The binder covered a largely helical patch on Stage II sporulation E from Actinomycetota, where a tyrosine, a proline and several aliphatic side chains lay among acidic and basic ones. Every structure and every effect on binding described here was computed rather than measured.

Target sequence: MAARRLLVNSGHDVNGVLAGLVAELAAQGGLAAPQAYRLRLAADEITTNIACHGYRGAPGVIDLGGYAAHGRVWLSIEDDAPPFDPRGHHPDPRLQAEPPLRAAGGLGLHLALTVVDEFGYEHVRGRNRNILVLHRERGGHRGATTDGGNDERYDRASRR

Starting minibinder, 88 residues: MSKKPVLNFIKQLRGKALNRRQVKILHAYAFLYHKHYKKSKKPKHKKLVKSLDSIMEIIATNSEKFYGNLKKSKELLDLIEKVFNKYL

Here is the predicted structure of the unmutated complex.
Amino acid sequence: MAARRLLVNSGHDVNGVLAGLVAELAAQGGLAAPQAYRLRLAADEITTNIACHGYRGAPGVIDLGGYAAHGRVWLSIEDDAPPFDPRGHHPDPRLQAEPPLRAAGGLGLHLALTVVDEFGYEHVRGRNRNILVLHRERGGHRGATTDGGNDERYDRASRR
Amino acid sequence: MSKKPVLNFIKQLRGKALNRRQVKILHAYAFLYHKHYKKSKKPKHKKLVKSLDSIMEIIATNSEKFYGNLKKSKELLDLIEKVFNKYL
């Protein structure tokens, strides 16, 4: 179990706090490097969207919670901005009186939803709660295991 | 699935050192196309998927080496563009 508080739009080191939490959860959950990278990508895009479009650049709080169990990693992202469900990408055009604002580039939020294994949203007691889930991949274990775990794809990719 | 969005994004990045977000978007593109083609039985798509796996691993394990680095950034963009043009 891990928790962090982000103080967005306040000059605080949001990037470092998020990086530390994701690294902790990835280690606890045994995530492969590309999976940890995708968890961080999704968390970055969602928290940026909340800061820029939810709080509209005003100082605000984002509460992060996470845990790892049974080969899965959960990360929750909670904020006090107006309700916004990122999954609302198929609205009826005639009912889009107040469409959600997209992050710069727009593509980033869409990609955040597609790069994790599961995504959930709920709004309870005035707070948005976004939930990201990643499942550990079968072939993600390295090191002291048997040599049968070698994946020649990444061994032959250009180093660094 | 069209390679045009990826190639257009790369075109916008040419001549620049990549920042953190741009590297993340490149990884996400690799993942999106990998997911789309991973069950295809066409040999061209199987090679695409294998190359995309390598790209994702390179980025995930070396991402900070691209930030602010013109030469490394160009090499990454060249690799990705070549893979998409060759196999898609």
């Amino acid at each position: 179990m891990a928790a962090r508080r982000l103080l967005v739009n306040s000059g605080h080191d949001v990037n470092g706090v998020l990086a530390g939490l994701v690294a902790e959860l990835a280690a606890q959950g045994g995530l492969a490097a590309p999976q940890a990278y995708r968890l961080r990508l999704a968390a970055d895009e969602i928290t940026t969207n909340i800061a820029c479009h939810g709080y509209r650049g005003a100082p605000g709080v984002i509460d992060l919670g996470g845990y790892a169990a049974h080969g899965r990693v959960w990360l929750s992202i909670e904020d006090d901005a107006p309700p916004f469900d990122p999954r609302g990408h198929h609205p009826d055009p005639r009912l889009q009186a107040e469409p959600p604002l997209r992050a710069a580039g727009g593509l980033g939020l869409h990609l955040a939803l597609t790069v994790v294994d599961e995504f959930g949203y709920e709004h309870v007691r005035g707070r948005n709660r976004n939930i990201l889930v990643l499942h550990r991949e079968r072939g993600g274990h390295r090191g002291a295991t048997t040599d049968g775990g070698n994946d020649e794809r990444y061994d032959r990719a250009s180093r660094r | 699935m069209s390679k045009k969005p990826v190639l257009n994004f790369i075109k916008q990045l040419r001549g620049k050192a990549l920042n953190r977000r741009q590297v993340k978007i490149l990884h996400a593109y690799a993942f999106l196309y990998h997911k789309h083609y991973k069950k295809s039985k066409k040999p061209k798509h199987k090679k695409l998927v294998k190359s995309l796996d390598s790209i994702m691993e390179i980025i995930a394990t070396n991402s900070e080496k691209f930030y602010g680095n013109l030469k490394k950034s160009k090499e990454l963009l060249d690799l990705i563009e070549k893979v998409f043009n060759k196999y898609l």

The binder's second helix made most of the starting contacts. Its R21 and K24 formed salt bridges with target E45 and D44, respectively, while its H27 lay against target Y37 and R38. Further along, binder A28 met target L111, and binder F31 met target R38 and V115. From the third helix, E57, I59, A60 and S63 together covered target A33, P34 and Y37. Each variant was made from the running best, initially this design, and compared with it.

With H27Q/K50E/Y67W, predicted affinity fell sharply. Binder Q27 kept the histidine's contact with target Y37 but lost R38, while neither E50 nor W67 touched the target steadily. A flat ring at position 27 may have covered this site better than an amide, although the three substitutions were not tested separately.

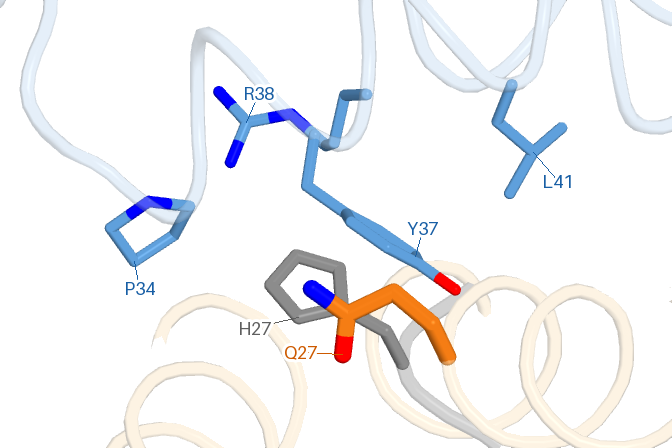
H27Q, with the old side chain in gray, the new one in orange, and target P34, Y37, R38 and L41 in blue. Dashes in these pictures mark polar contacts in a single prediction; the discussion ignores those that don't recur across predictions.

The variant R21K/K24R/A28S was far inferior by the score. It altered both salt-bridging residues and added a hydroxyl where alanine had met target L111. Although the charges were preserved, the binder could no longer be placed reliably on the target, so there were no new contacts to interpret.

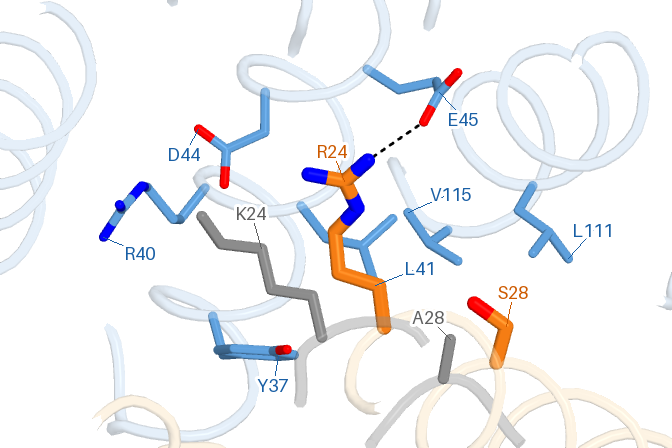
K24R and A28S with target Y37, L41, D44, E45 and L111.

Predicted affinity fell steeply with R21E/F31R/M56L. Binder E21 faced target E45 with a like charge where there had been a salt bridge, and binder R31 brought a positive charge close to target R38. Either repulsion could have contributed. Binder L56 made no lasting contact, and in the shifted complex binder K24 exchanged target D44 for E45.

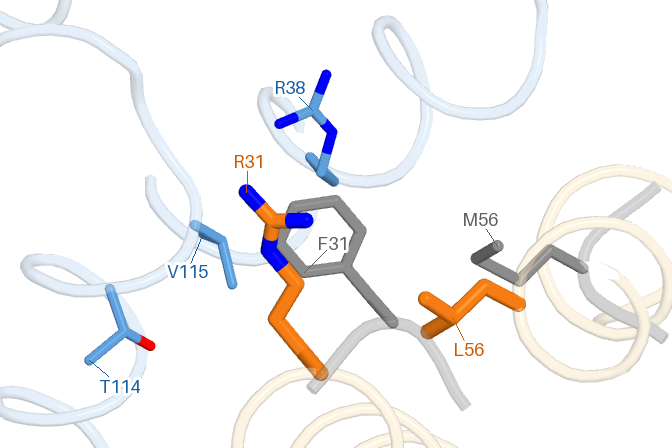
F31R and M56L with target R38, T114 and V115.

H27F/P43K was far superior by the score and became the running best. Binder F27 retained the contacts with target Y37 and R38 and added P34, whereas position 43 stayed clear of the target. Phenylalanine was therefore the likelier cause, its nonpolar ring being well suited to proline, tyrosine and the aliphatic stem of arginine. The gain came even though the binder shifted and shed some packing, including that of its Y29 against target L107.

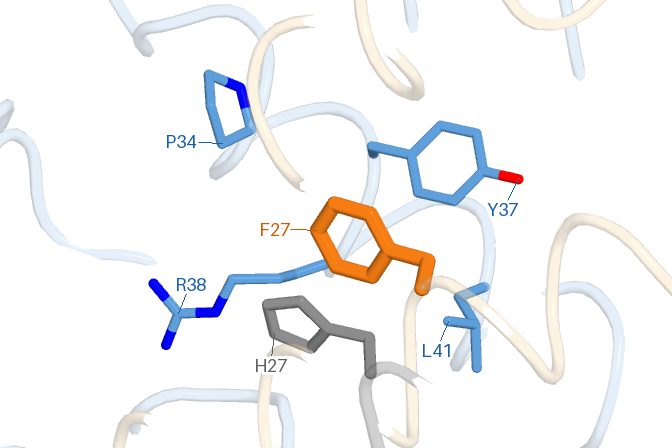
H27F with target P34, Y37, R38 and L41.

H36S/D53E left predicted affinity essentially unchanged and was not kept. Neither binder position, one in the second helix and one in the third, engaged the target consistently before or after substitution.

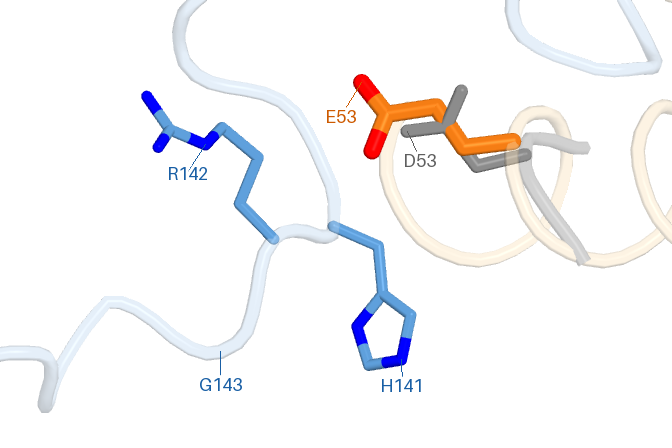
D53E with target H141, R142 and G143.

For R21S/F27W/A28L, predicted affinity fell. Binder S21 gave up the salt bridge to target E45. The larger W27 reached target L41 and V115 but left P34, and binder L28 met target L101 in place of L111. Binder F31 also lost target R38, suggesting that the added bulk had displaced useful contacts, though the missing salt bridge may have mattered too.

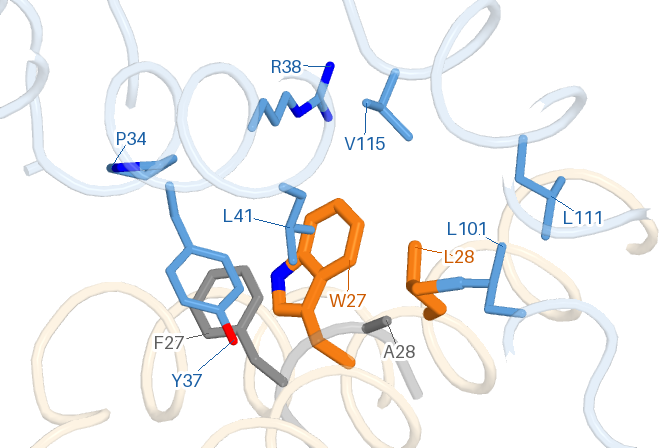
F27W and A28L with target P34, Y37, L41, L101, L111 and V115.

With K24G/I25F/N62Q, predicted affinity rose, and all three substitutions were carried forward. Glycine surrendered the salt bridge to target D44 and only grazed Y37 and L41. Binder F25 lay against target E45 and G108, whereas isoleucine had met L101; position 62 made no steady contact. As the binder settled, its R20 gained a hydrogen bond to target N15, and its R21 added packing against target E45. A broad ring can lie close to a glycine such as target G108, and removing the lysine may have allowed that approach, but neither effect was isolated.

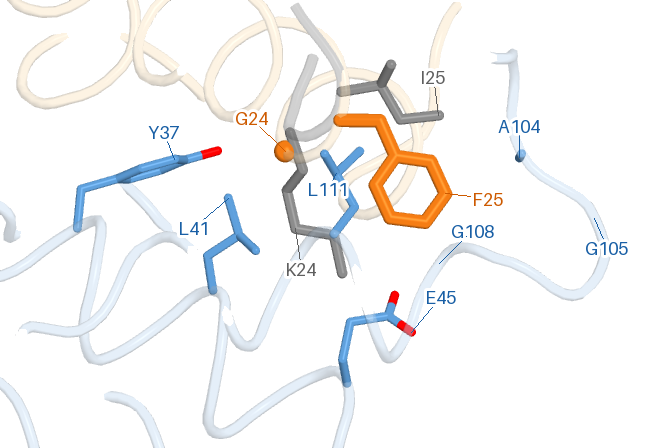
I25F and K24G with target Y37, L41, E45 and G108.

P5V/E57I was about level with the running best by the score and was set aside. Binder V5, in the first helix, acquired a contact with target L101, and position 57 merely brushed target P34 with either side chain. The extra nonpolar contact brought no evident benefit.

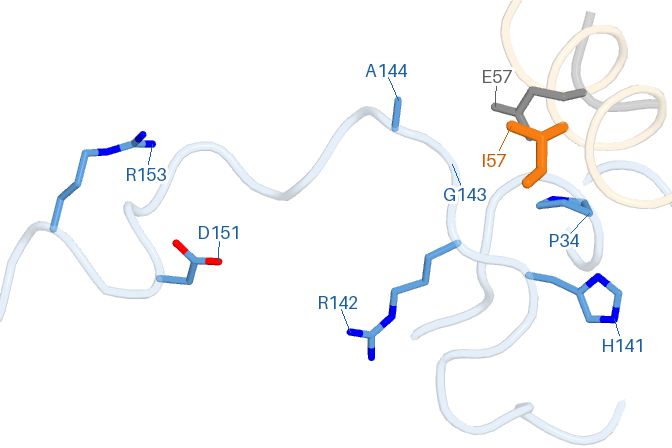
E57I with target P34, H141, R142 and R153.

Q12S/F31I/E64S produced a large fall in predicted affinity. Binder positions 12 and 64 had no regular partners on the target, and I31 still touched target R38 and V115, so the contacts alone did not explain the loss. Possibly the branched isoleucine filled this site less well than a flat phenyl ring.

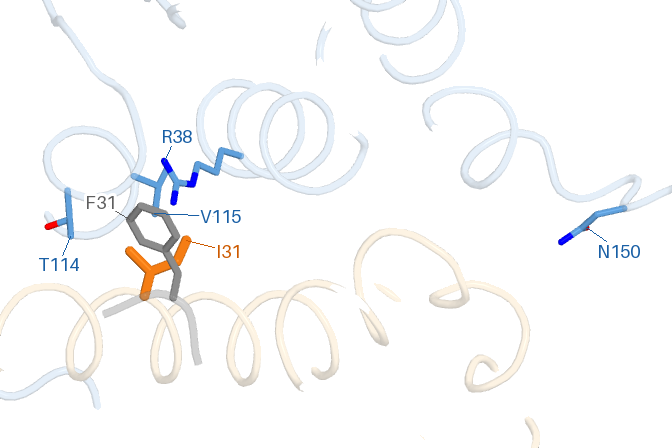
F31I with target R38, T114 and V115.

Predicted affinity held about steady with G24N/K38R/Y67S, and the running best was retained. Binder N24 formed hydrogen bonds to target Y37 and D44 and rested against Y37 and L41, which glycine had scarcely reached. Binder positions 38 and 67 made no stable contact in the variant. The new hydrogen bonds may only have repaid the cost of taking polar groups out of water.

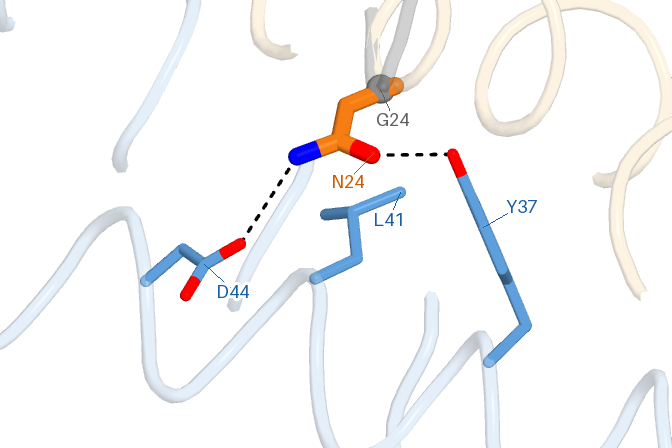
G24N with target Y37, L41 and D44.

By the score, V23Q/F31K was greatly inferior. Binder position 23 barely reached target Y37 in either form. Binder K31 still lay against target R38 and V115, but now placed a positive charge beside the arginine. That repulsion plausibly drove the accompanying shift, in which binder R20 lost its hydrogen bond to target N15 and binder R21 and F25 lost their packing against target E45.

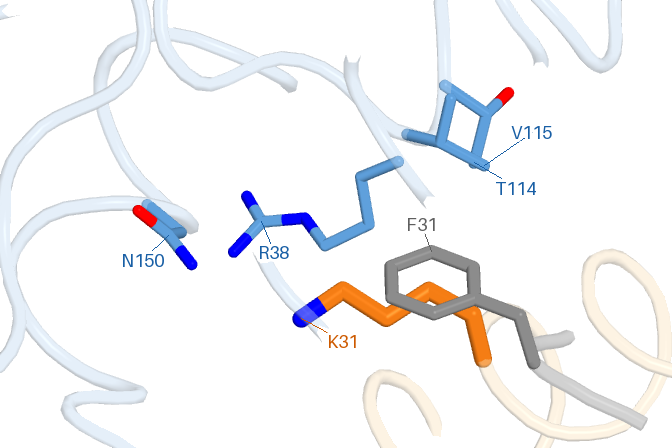
F31K with target R38, T114 and V115.

When R21T/L32Q/T61M was introduced, predicted affinity fell. The short, neutral T21 hardly reached target E45, with which arginine had both packed and paired its charge. Binder Q32 and M61 made firmer contact with target L111 and A33, respectively, so the lost interaction at position 21 seemed the most likely cause.

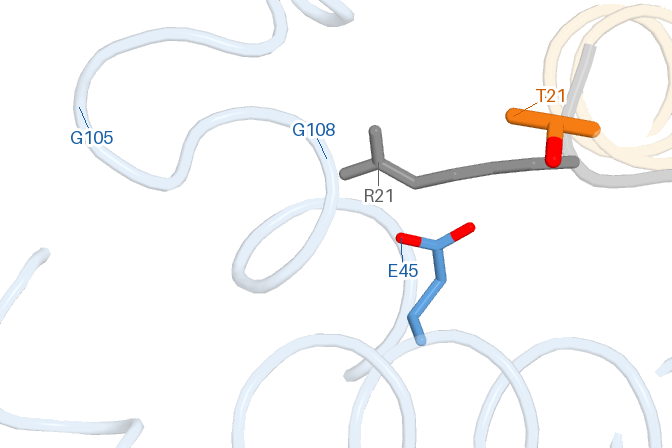
R21T with target E45, G105 and G108.

M1Q/R21Q made no appreciable difference to predicted affinity and was not adopted. Binder position 1 remained out of contact, while Q21 replaced the salt bridge to target E45 with a hydrogen bond. Set beside the threonine variant, this suggested that position 21 needed a hydrogen-bond donor able to reach the carboxylate more than it needed a formal charge.

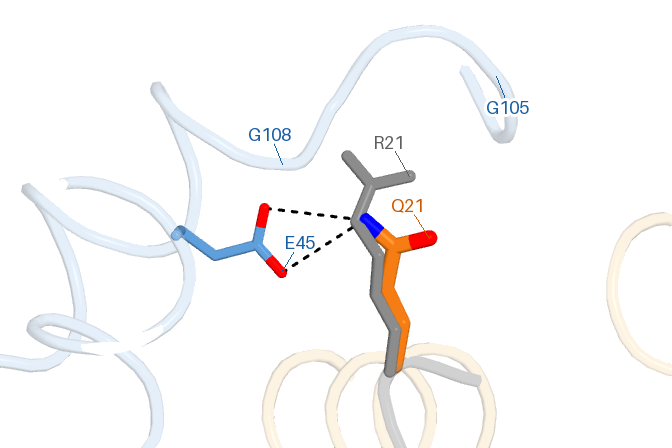
R21Q with target E45, G105 and G108.

The variant R20Y/K38N/A60S proved inferior by the score. Binder Y20 kept a hydrogen bond to target N15 and also packed against it, binder S60 kept alanine's partners A33, P34 and Y37, and binder N38 had none. The contacts offered little explanation beyond lost packing between binder R21 and target E45. A hydroxyl may also have been unwelcome in the mostly nonpolar site around position 60.

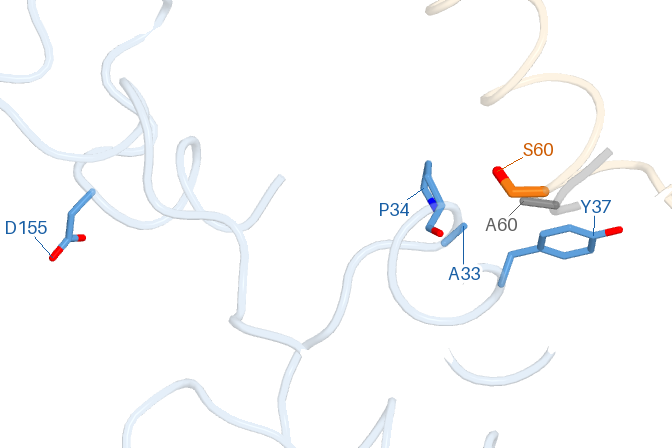
A60S with target A33, P34 and Y37.

With L32K/H34R, predicted affinity was much as before, and the running best stood. Binder L32 had only skimmed target L111 and T114, lysine likewise skimmed L111, and position 34 had no persistent contact. Positive charge appeared tolerable at these peripheral positions.

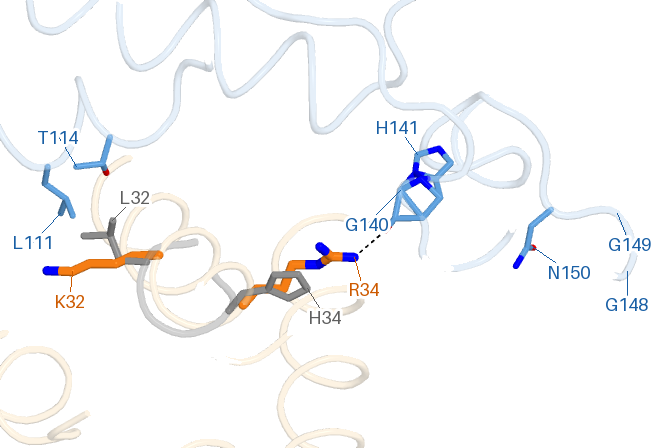
H34R and L32K with target L111, T114 and H141.

R21Y/F27R was inferior by the score, and by a wide margin. It removed the salt bridge to target E45 and put a positive charge where phenylalanine had covered target P34, Y37 and R38. Repulsion from that target arginine was a reasonable suspicion, but the modelled complex was too uncertain to confirm it.

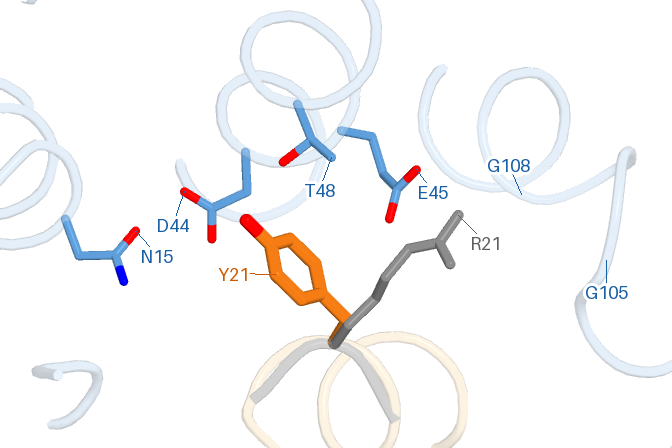
R21Y, laid onto the earlier design's pose, with target N15, D44, E45 and T48.

Predicted affinity fell a long way with F25H/F31I. Binder H25 met target G106 and L107 instead of E45 and G108, while I31 again kept target R38 and V115. Binder K35 gained a hydrogen bond to the backbone of target T114 but also came near the like charge of R38. A second large loss involving F31I strengthened the case for a ring at position 31, although F25H could have shared the blame.

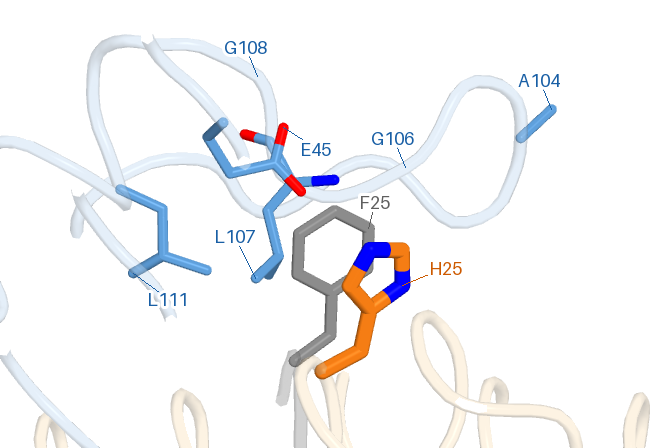
F25H with target E45, G106, L107 and G108.

M1D/R20Q was comparable to the running best by the score and did not replace it. Binder Q20 kept the hydrogen bond to target N15, added one to D44 and removed a positive charge near target R40. Those apparent gains may have been offset as binder R21 lost its packing against target E45. Position 1 again made no steady contact.

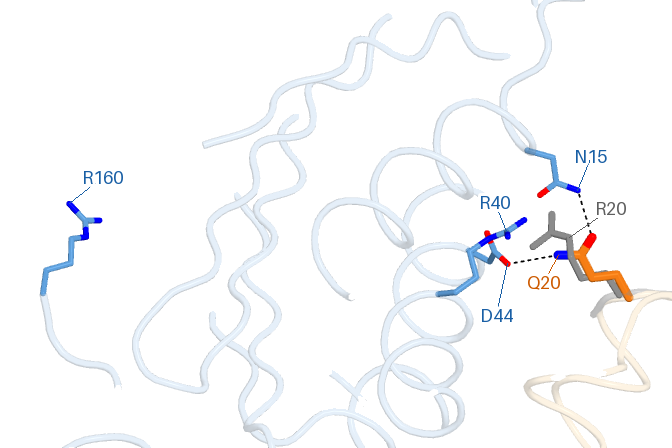
R20Q with target N15, R40 and D44.

The best design overall thus combined H27F/P43K with K24G/I25F/N62Q. Its predicted affinity was far above that of the start, and its interface was modelled with confidence.

Final sequence: MSKKPVLNFIKQLRGKALNRRQVGFLFAYAFLYHKHYKKSKKKKHKKLVKSLDSIMEIIATQSEKFYGNLKKSKELLDLIEKVFNKYL

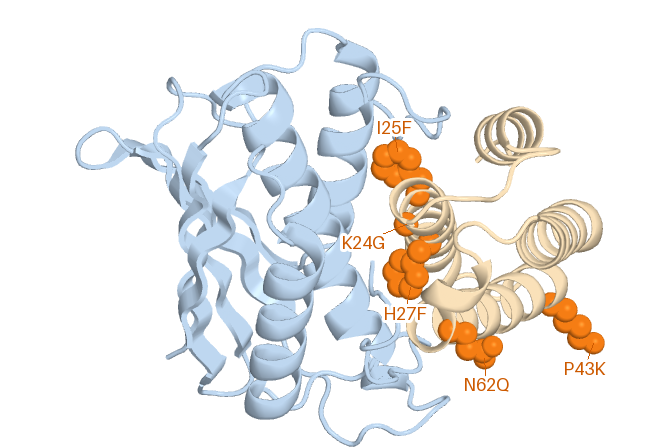
The whole final complex, with the target in pale blue, the binder in pale orange and the side chains that differ from the start as orange spheres.

The predictions favored a binder whose second helix presented three phenylalanines: F25 against target E45 and G108, F27 against target P34, Y37 and R38, and F31 against target R38 and V115. Aliphatic residues completed this surface, with binder A28 on target L111, binder I59 on target Y37, and binder A60 on target A33, P34 and Y37. At the polar end, arginine or glutamine served at position 20 to reach target N15 and at position 21 to reach target E45. Position 24 could be glycine or asparagine and needed no salt bridge.

The predictions disfavored positive charge at binder positions 27 and 31, next to target R38, as well as an acidic or short side chain at position 21. Every variant that replaced one of the three phenylalanines, or enlarged binder A28 or A60, also had lower predicted affinity. Because substitutions were always made in groups, these preferences remained inferences, best supported at positions 21, 27 and 31, where several variants agreed.